# Designing a minibinder against phage minor tail protein G

A tryptophan, set in a loop with helices nearby, is the most distinctive residue of this site on phage minor tail protein G from Aeromonas. The binder is a helical protein of 86 residues. Every structure and binding outcome described here is computed rather than measured.

Target sequence, possibly one domain of the protein: MSALIETRTLTLKGKGKSASVVVHQLNGLQLFDYQMALLSVEWPQVEGIADPLQQQKTLLTIQRLTFEMSLLLAAMGLNHNQPDLDVEQMKAWVLKNYPDSAHVLRIAMAVKELSGLAALAKEAASGEGNLEPVDPKKG

Starting binder: MLEKILKGIKLYKKAKGKIKDVDDLEDAIDDAVEEIAEEDGFDDDEDDEHELMDLRSILAIFFSMLYAVDKYGNPEVAKIFILRRV

Predicted structure:
Amino acid sequence: MSALIETRTLTLKGKGKSASVVVHQLNGLQLFDYQMALLSVEWPQVEGIADPLQQQKTLLTIQRLTFEMSLLLAAMGLNHNQPDLDVEQMKAWVLKNYPDSAHVLRIAMAVKELSGLAALAKEAASGEGNLEPVDPKKG
Amino acid sequence: MLEKILKGIKLYKKAKGKIKDVDDLEDAIDDAVEEIAEEDGFDDDEDDEHELMDLRSILAIFFSMLYAVDKYGNPEVAKIFILRRV
């Protein structure tokens, strides 16, 4: 186990039972991989769609792409449970063990918080006396 | 959700003359999320909290793309702003 990795234990409630899961912050390579994956997403155009069916297809596309990014975060944050799996295998593992999408989203939110992603964005927006120039890789 | 995204884009277009930098952009995103949440009657339960997080993330993406086109004529520049918000 990493000596300085931040962790959090979540209690997830299903229909008959609850489960505890330990979530880890992203390491530096996982963070780069997440950022590259996010940059690779092809977001659909939402304006100028007159057909209601195409509007619904566009919404579902956006929702799927957003969920895929959350699944990636969850897979990376839970990889310590299955250290021999690569990231695509971990995504499948997460979907198998946490079929309720709400649980995946809670795990992903915890990963963001532990990794400083949500706090970093908020801190950068609010601070006027912030640190000197930030490494571009951190975003 | 599509209806909310389209409302957000309309709110961006109404405010875009006042969006001069990234701090204004972030304010515009937060204002749009707040206005839509008030209009649609979002409350504090768990399901609404997740929907608000999804809405904010999606609007941050689309506001960043619109801003990149408005300021740089190139939506690909939005990727820099998306990294800072998502």
């Amino acid at each position: 186990m990493s000596a300085l990795i931040e962790t959090r234990t979540l209690t997830l409630k299903g229909k008959g039972k609850s489960a505890s899961v330990v979530v880890h912050q992203l390491n530096g390579l996982q963070l780069f991989d997440y950022q590259m994956a996010l940059l690779s997403v092809e977001w659909p155009q939402v304006e100028g769609i007159a057909d209601p069916l195409q509007q619904q297809k566009t919404l579902l596309t956006i929702q799927r792409l957003t969920f895929e990014m959350s699944l990636l975060l969850a897979a990376m944050g839970l990889n310590h449970n299955q250290p021999d799996l690569d990231v695509e295998q971990m995504k499948a593992w997460v979907l198998k063990n946490y079929p309720d999408s709400a649980h995946v989203l809670r795990i992903a939110m915890a990963v963001k918080e532990l990794s400083g992603l949500a706090a970093l964005a908020k801190e950068a927006a609010s601070g006027e006396g912030n640190l000197e120039p930030v490494d571009p890789k951190k975003g | 959700m599509l209806e909310k995204i389209l409302k957000g884009i309309k709110l961006y277009k109404k405010a875009k003359g006042k969006i001069k930098d990234v701090d204004d952009l972030e304010d515009a995103i937060d204002d749009a999320v707040e206005e839509i949440a008030e209009e649609d009657g979002f409350d504090d339960d768990e399901d609404d909290e997740h929907e608000l997080m999804d809405l904010r993330s999606i609007l941050a993406i689309f506001f960043s793309m619109l801003y990149a086109v408005d300021k740089y004529g190139n939506p690909e520049v939005a990727k820099i702003f998306i990294l800072r918000r998502v």

Each design makes one substitution in the baseline, the best binder so far.

## Design 1: Glu46Asp

Problem: What does shortening an acidic side chain in the binder's helix 3 do?

Solution: Glu46Asp is predicted to leave binding about the same. The charge is preserved, but neither this design nor the starting binder can be placed reliably on the target. The start remains the baseline.

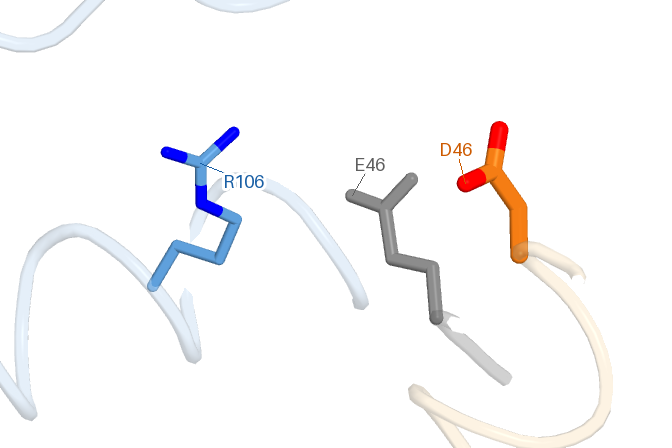
Glu46Asp with target Arg106, showing the old side chain in gray, the new one in orange and the target in blue. In every panel, a dashed line is a polar contact in that particular model; the text follows the consensus of the predictions, so the two can differ.

## Design 2: Ile61Met

Problem: How does flexible methionine compare with branched isoleucine in helix 3?

Solution: Ile61Met is predicted to impair binding and is dropped. With the placement of both binders uncertain, contacts cannot explain why.

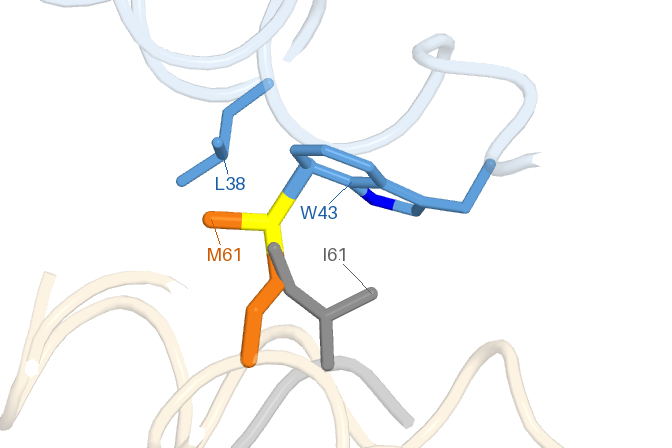
Ile61Met with target Leu38 and Trp43.

## Design 3: Leu83Ile

Problem: Does it matter where a hydrophobic side chain in helix 4 branches?

Solution: Leu83Ile makes little difference to predicted binding. The binder still has no dependable position on the target, and leucine stays.

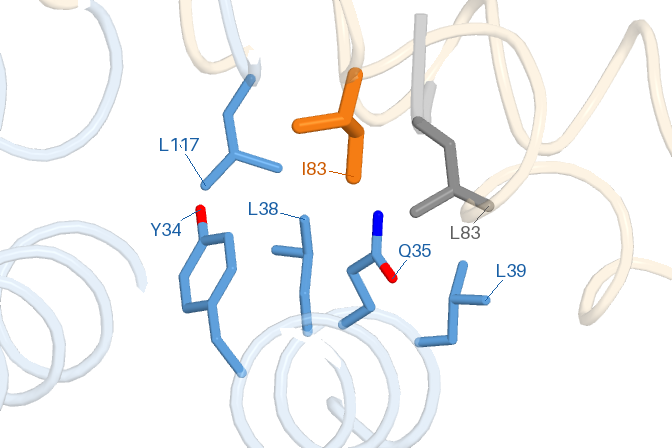
Leu83Ile with target Tyr34, Gln35, Leu38 and Leu39.

## Design 4: His50Val

Problem: What happens when a polar ring in helix 3 becomes a small hydrophobic group?

Solution: His50Val is predicted to improve binding and becomes the baseline. The binder now takes a well-defined pose, with Val50 resting against Ala102, Leu105 and Arg106 on a target helix. Valine probably suits this patch because alanine, leucine and the stem of arginine offer a largely nonpolar surface.

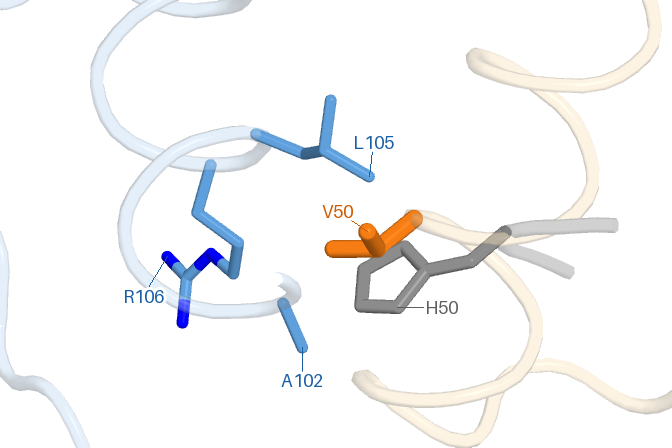
His50Val with target Ala102, Leu105 and Arg106.

## Design 5: Glu46Lys

Problem: What follows from reversing the charge at binder position 46?

Solution: With Glu46Lys, predicted binding is essentially unchanged. A salt bridge to target Arg106 gives way to two neighboring positive charges, and the pose shifts. The bridge therefore seems to contribute little, though the baseline keeps its glutamate.

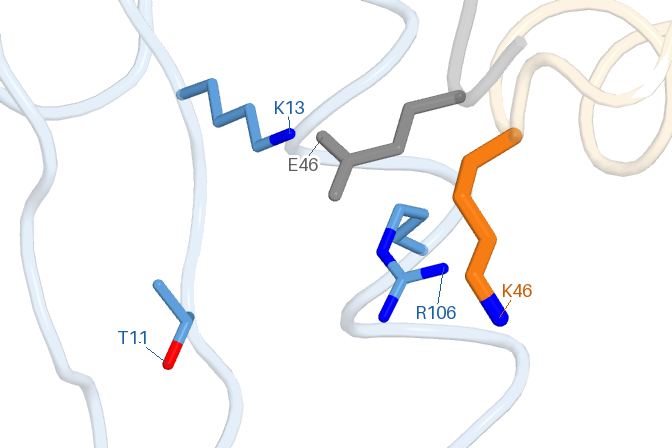
Glu46Lys with target Thr11, Lys13 and Arg106.

## Design 6: Ile5Val

Problem: What is the effect of trimming one carbon from a side chain in helix 1?

Solution: Ile5Val is predicted to improve binding greatly and is carried forward. Ile5 lay against target Gln63, whereas Val5 only grazes target Leu59. The pose shifts: binder Met1 replaces binder Leu6 against that leucine, and binder Ile58 leaves target Thr66. The benefit may come from this reseating, since valine itself touches so little.

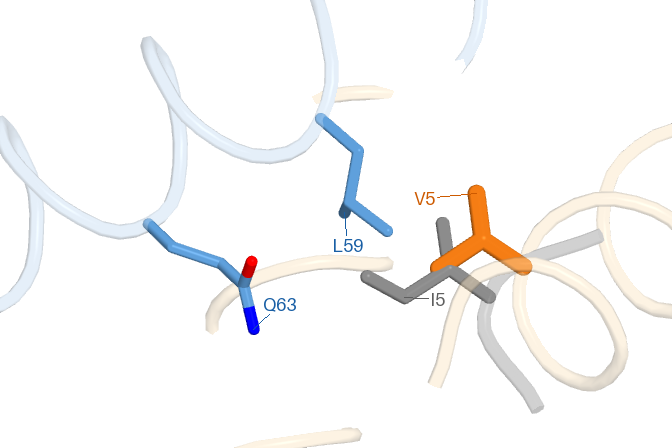
Ile5Val with target Leu59 and Gln63.

## Design 7: Val69Ile

Problem: How does the binder respond to one extra carbon late in helix 3?

Solution: Val69Ile is predicted to be about neutral for binding. Either residue contacts target Glu47. In a shifted pose, binder Ile58 meets target Leu59 and binder Lys79 hydrogen-bonds to the backbone of target Val41, but these bring no clear advantage. Valine stays.

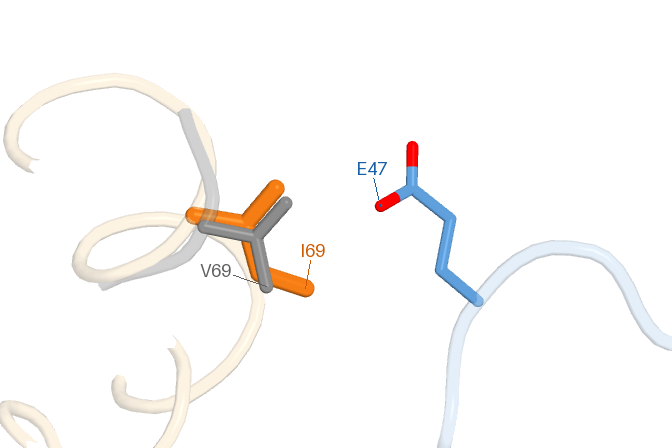
Val69Ile with target Glu47.

## Design 8: Lys79Tyr

Problem: What if an aromatic ring replaces a flexible, positive side chain in helix 4?

Solution: Lys79Tyr is predicted to impair binding severely and is rejected. Lys79 lies against target Leu39, while the tyrosine variant has no reliable pose. The rigid ring or the lost charge could be responsible, but there are no trustworthy new contacts to judge by.

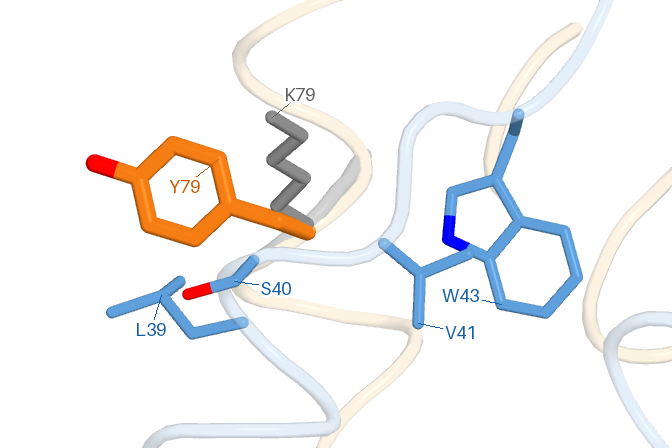
Lys79Tyr laid onto the earlier design's pose, with target Leu39, Ser40, Val41 and Trp43.

## Design 9: Phe62Gln

Problem: How does a polar amide compare with a hydrophobic ring in helix 3?

Solution: Phe62Gln is predicted to improve binding, giving a new baseline. Phenylalanine packed against target Val46 and Ile62. Glutamine keeps both contacts, adds target Gln45, and hydrogen-bonds to the backbone of target Pro44 and Val46. Loops often leave backbone groups free, which probably favors the amide here.

Elsewhere, binder Leu6 reaches target Gln55, and binder Ile9 reaches target Val46 and Glu47. Binder Val50 and Asp54 lose target Leu105, and binder Ile61 loses target Ile62.

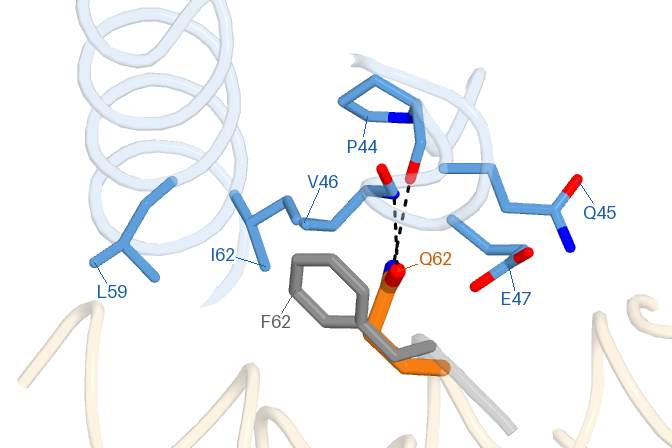
Phe62Gln with target Pro44, Gln45, Val46 and Ile62.

## Design 10: Met65Phe

Problem: What does a bulkier, stiffer hydrophobic residue do one turn further along helix 3?

Solution: Met65Phe sharply impairs predicted binding and is discarded. Methionine lies along target Trp43, Pro44 and Gln45. Phenylalanine instead meets target Val46, Thr58, Leu59 and Ile62, with the binder in a different pose. The ring apparently cannot follow the loop as the flexible chain does.

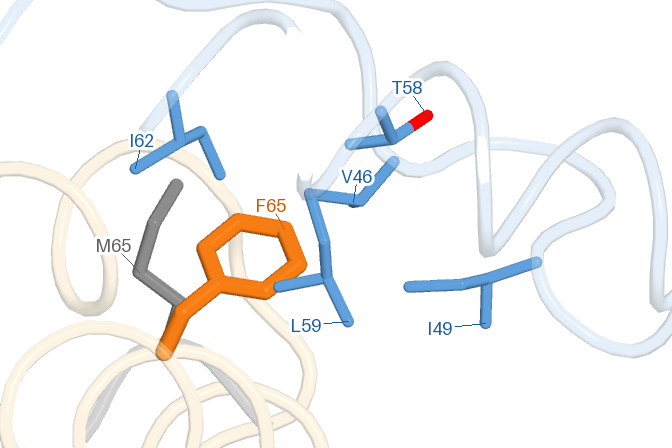
Met65Phe with the old binder laid onto the new pose, showing target Val46, Thr58, Leu59 and Ile62.

## Design 11: Asp54Glu

Problem: What comes of lengthening an acidic side chain in helix 3?

Solution: Asp54Glu is predicted to improve binding and joins the baseline. Both residues hydrogen-bond to target Gln63. Binder Lys13 gains contact with target Glu47, while binder Ile58 parts from target Gln63. The longer chain may preserve the hydrogen bond while letting the rest of the binder settle more favorably.

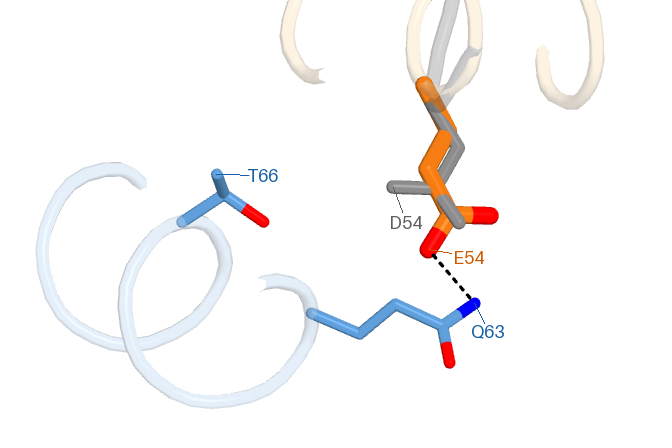
Asp54Glu with target Gln63 and Thr66.

## Design 12: Ile82Arg

Problem: How does a long, charged residue fare in place of an isoleucine in helix 4?

Solution: Ile82Arg is predicted to impair binding heavily, so the baseline stands. Isoleucine nestles against target Leu38 and Trp43, but arginine finds no lasting partner. As the pose shifts, binder Arg84 and Arg85 reach target Ala121, the former also touching target Ala124. Meanwhile, binder Lys13 and Leu83 lose target Glu47 and Gln35, respectively. A charge seems poorly suited to this hydrophobic patch.

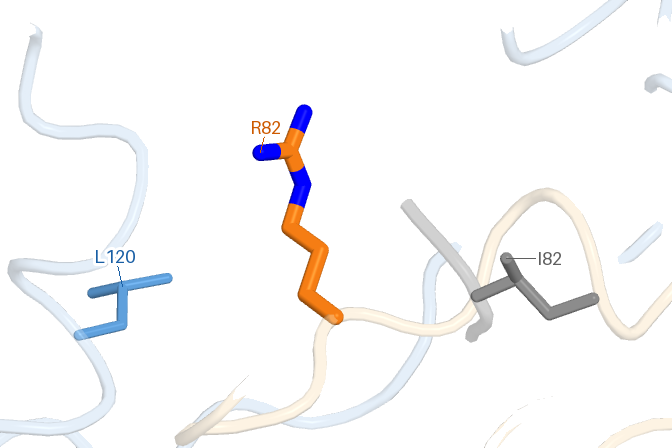
Ile82Arg with the old binder laid onto the new pose, showing target Leu120.

## Design 13: Ile82Met

Problem: What about an unbranched hydrophobic residue at the same position?

Solution: Ile82Met is predicted to impair binding and is set aside. Methionine keeps target Trp43 but loses target Leu38, although binder Lys79 gains a hydrogen bond to the backbone of target Val41. Hydrophobicity alone appears insufficient, and isoleucine's shape may be what lets it touch both partners.

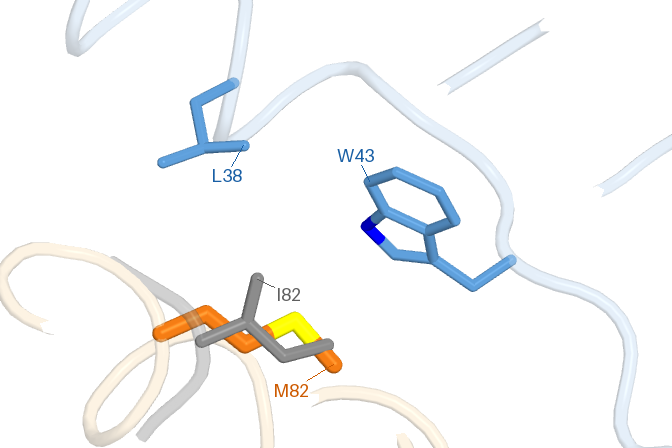
Ile82Met with target Leu38 and Trp43.

## Design 14: Gln62His

Problem: What changes when a polar ring replaces the amide at binder position 62?

Solution: Gln62His strongly impairs predicted binding, and glutamine stays. Histidine touches target Val46 and Ile62, but the hydrogen bonds to the loop backbone disappear. In the shifted pose, binder Leu2 loses target Gln55 and Gln56, and target Val46 trades binder Ile9 for binder Met65. Together with phenylalanine, this suggests that glutamine's reach and bonding geometry matter more than polarity alone.

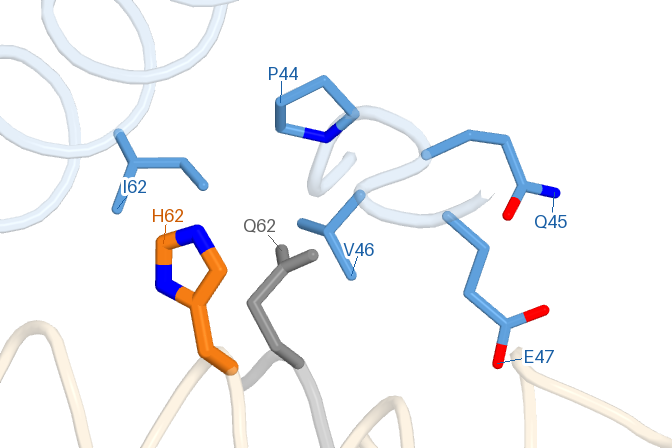
Gln62His with target Pro44, Gln45, Val46 and Ile62.

## Design 15: Ile61Met

Problem: How does methionine at binder position 61 behave in the current baseline?

Solution: Once again, Ile61Met is predicted to impair binding and is not kept. Both residues touch target Trp43, but binder Ile82 loses that tryptophan, and binder Lys13 and Ile58 lose target Glu47 and Leu59, respectively. Isoleucine may help hold the surrounding interface in place.

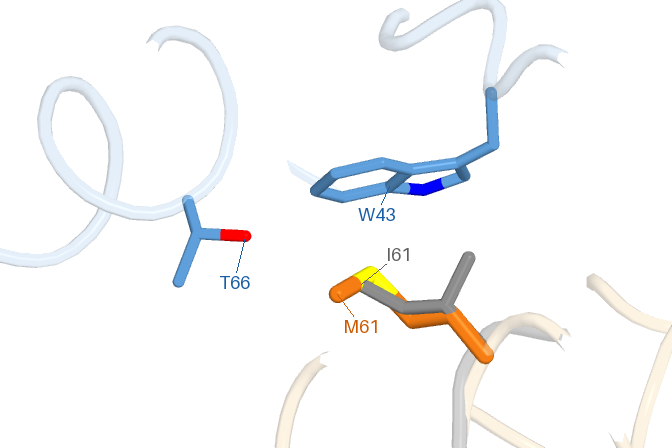
Ile61Met with target Trp43 and Thr66.

## Design 16: Glu34His

Problem: What does exchanging an acid for histidine in helix 2 do?

Solution: Glu34His leaves predicted binding much as it was. Neither residue makes sustained contact with the target, which probably explains the tolerance. The baseline is unchanged.

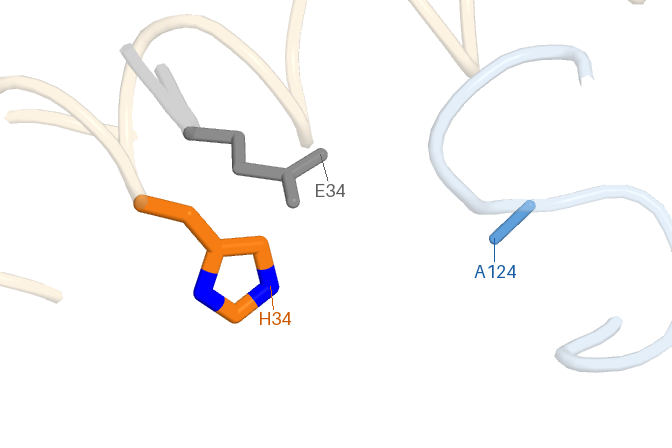
Glu34His with target Ala124.

## Ile5Val/His50Val/Asp54Glu/Phe62Gln

Design 11, which carries these substitutions, is the best overall. It has a confidently modelled interface and is predicted to bind far better than the start.

Final binder: MLEKVLKGIKLYKKAKGKIKDVDDLEDAIDDAVEEIAEEDGFDDDEDDEVELMELRSILAIQFSMLYAVDKYGNPEVAKIFILRRV

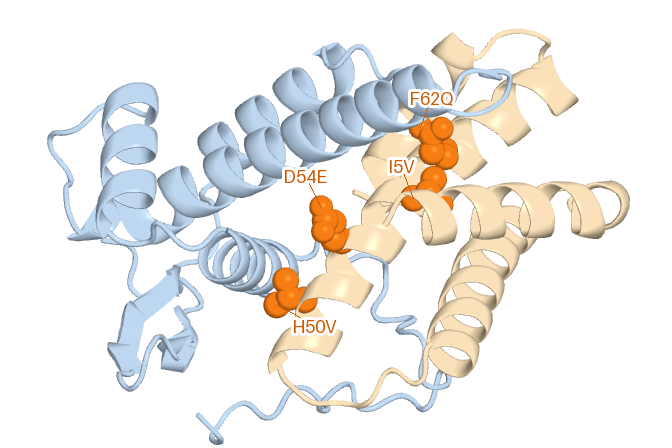
The whole final complex, with the target in pale blue, the binder in pale orange and the side chains that differ from the start as orange spheres.

## What this target wants from a binder

The predictions favor hydrophobic cover for target Trp43, with branched isoleucines at binder positions 61 and 82 and flexible methionine at 65. Beside them, they favor binder Gln62 for hydrogen bonds to the loop backbone. Binder Lys79 and Leu83 extend the interface to target Leu39, and the lysine also forms a salt bridge with target Glu42.

Against the target's helices, the models prefer small, nonpolar valine at binder position 50 and glutamate at 54, reaching target Gln63. In the binder's helix 1 they prefer valine to isoleucine at position 5, while Met1, Leu2, Leu6 and Ile9 supply packing and Lys13 pairs with target Glu47.

The predictions argue against rings at binder positions 62, 65 and 79, methionine at 61 or 82, and arginine at 82. They are largely indifferent to the substitutions tried at 34, 46 and 69, while the neutral result at 83 comes only from a binder without a reliable pose.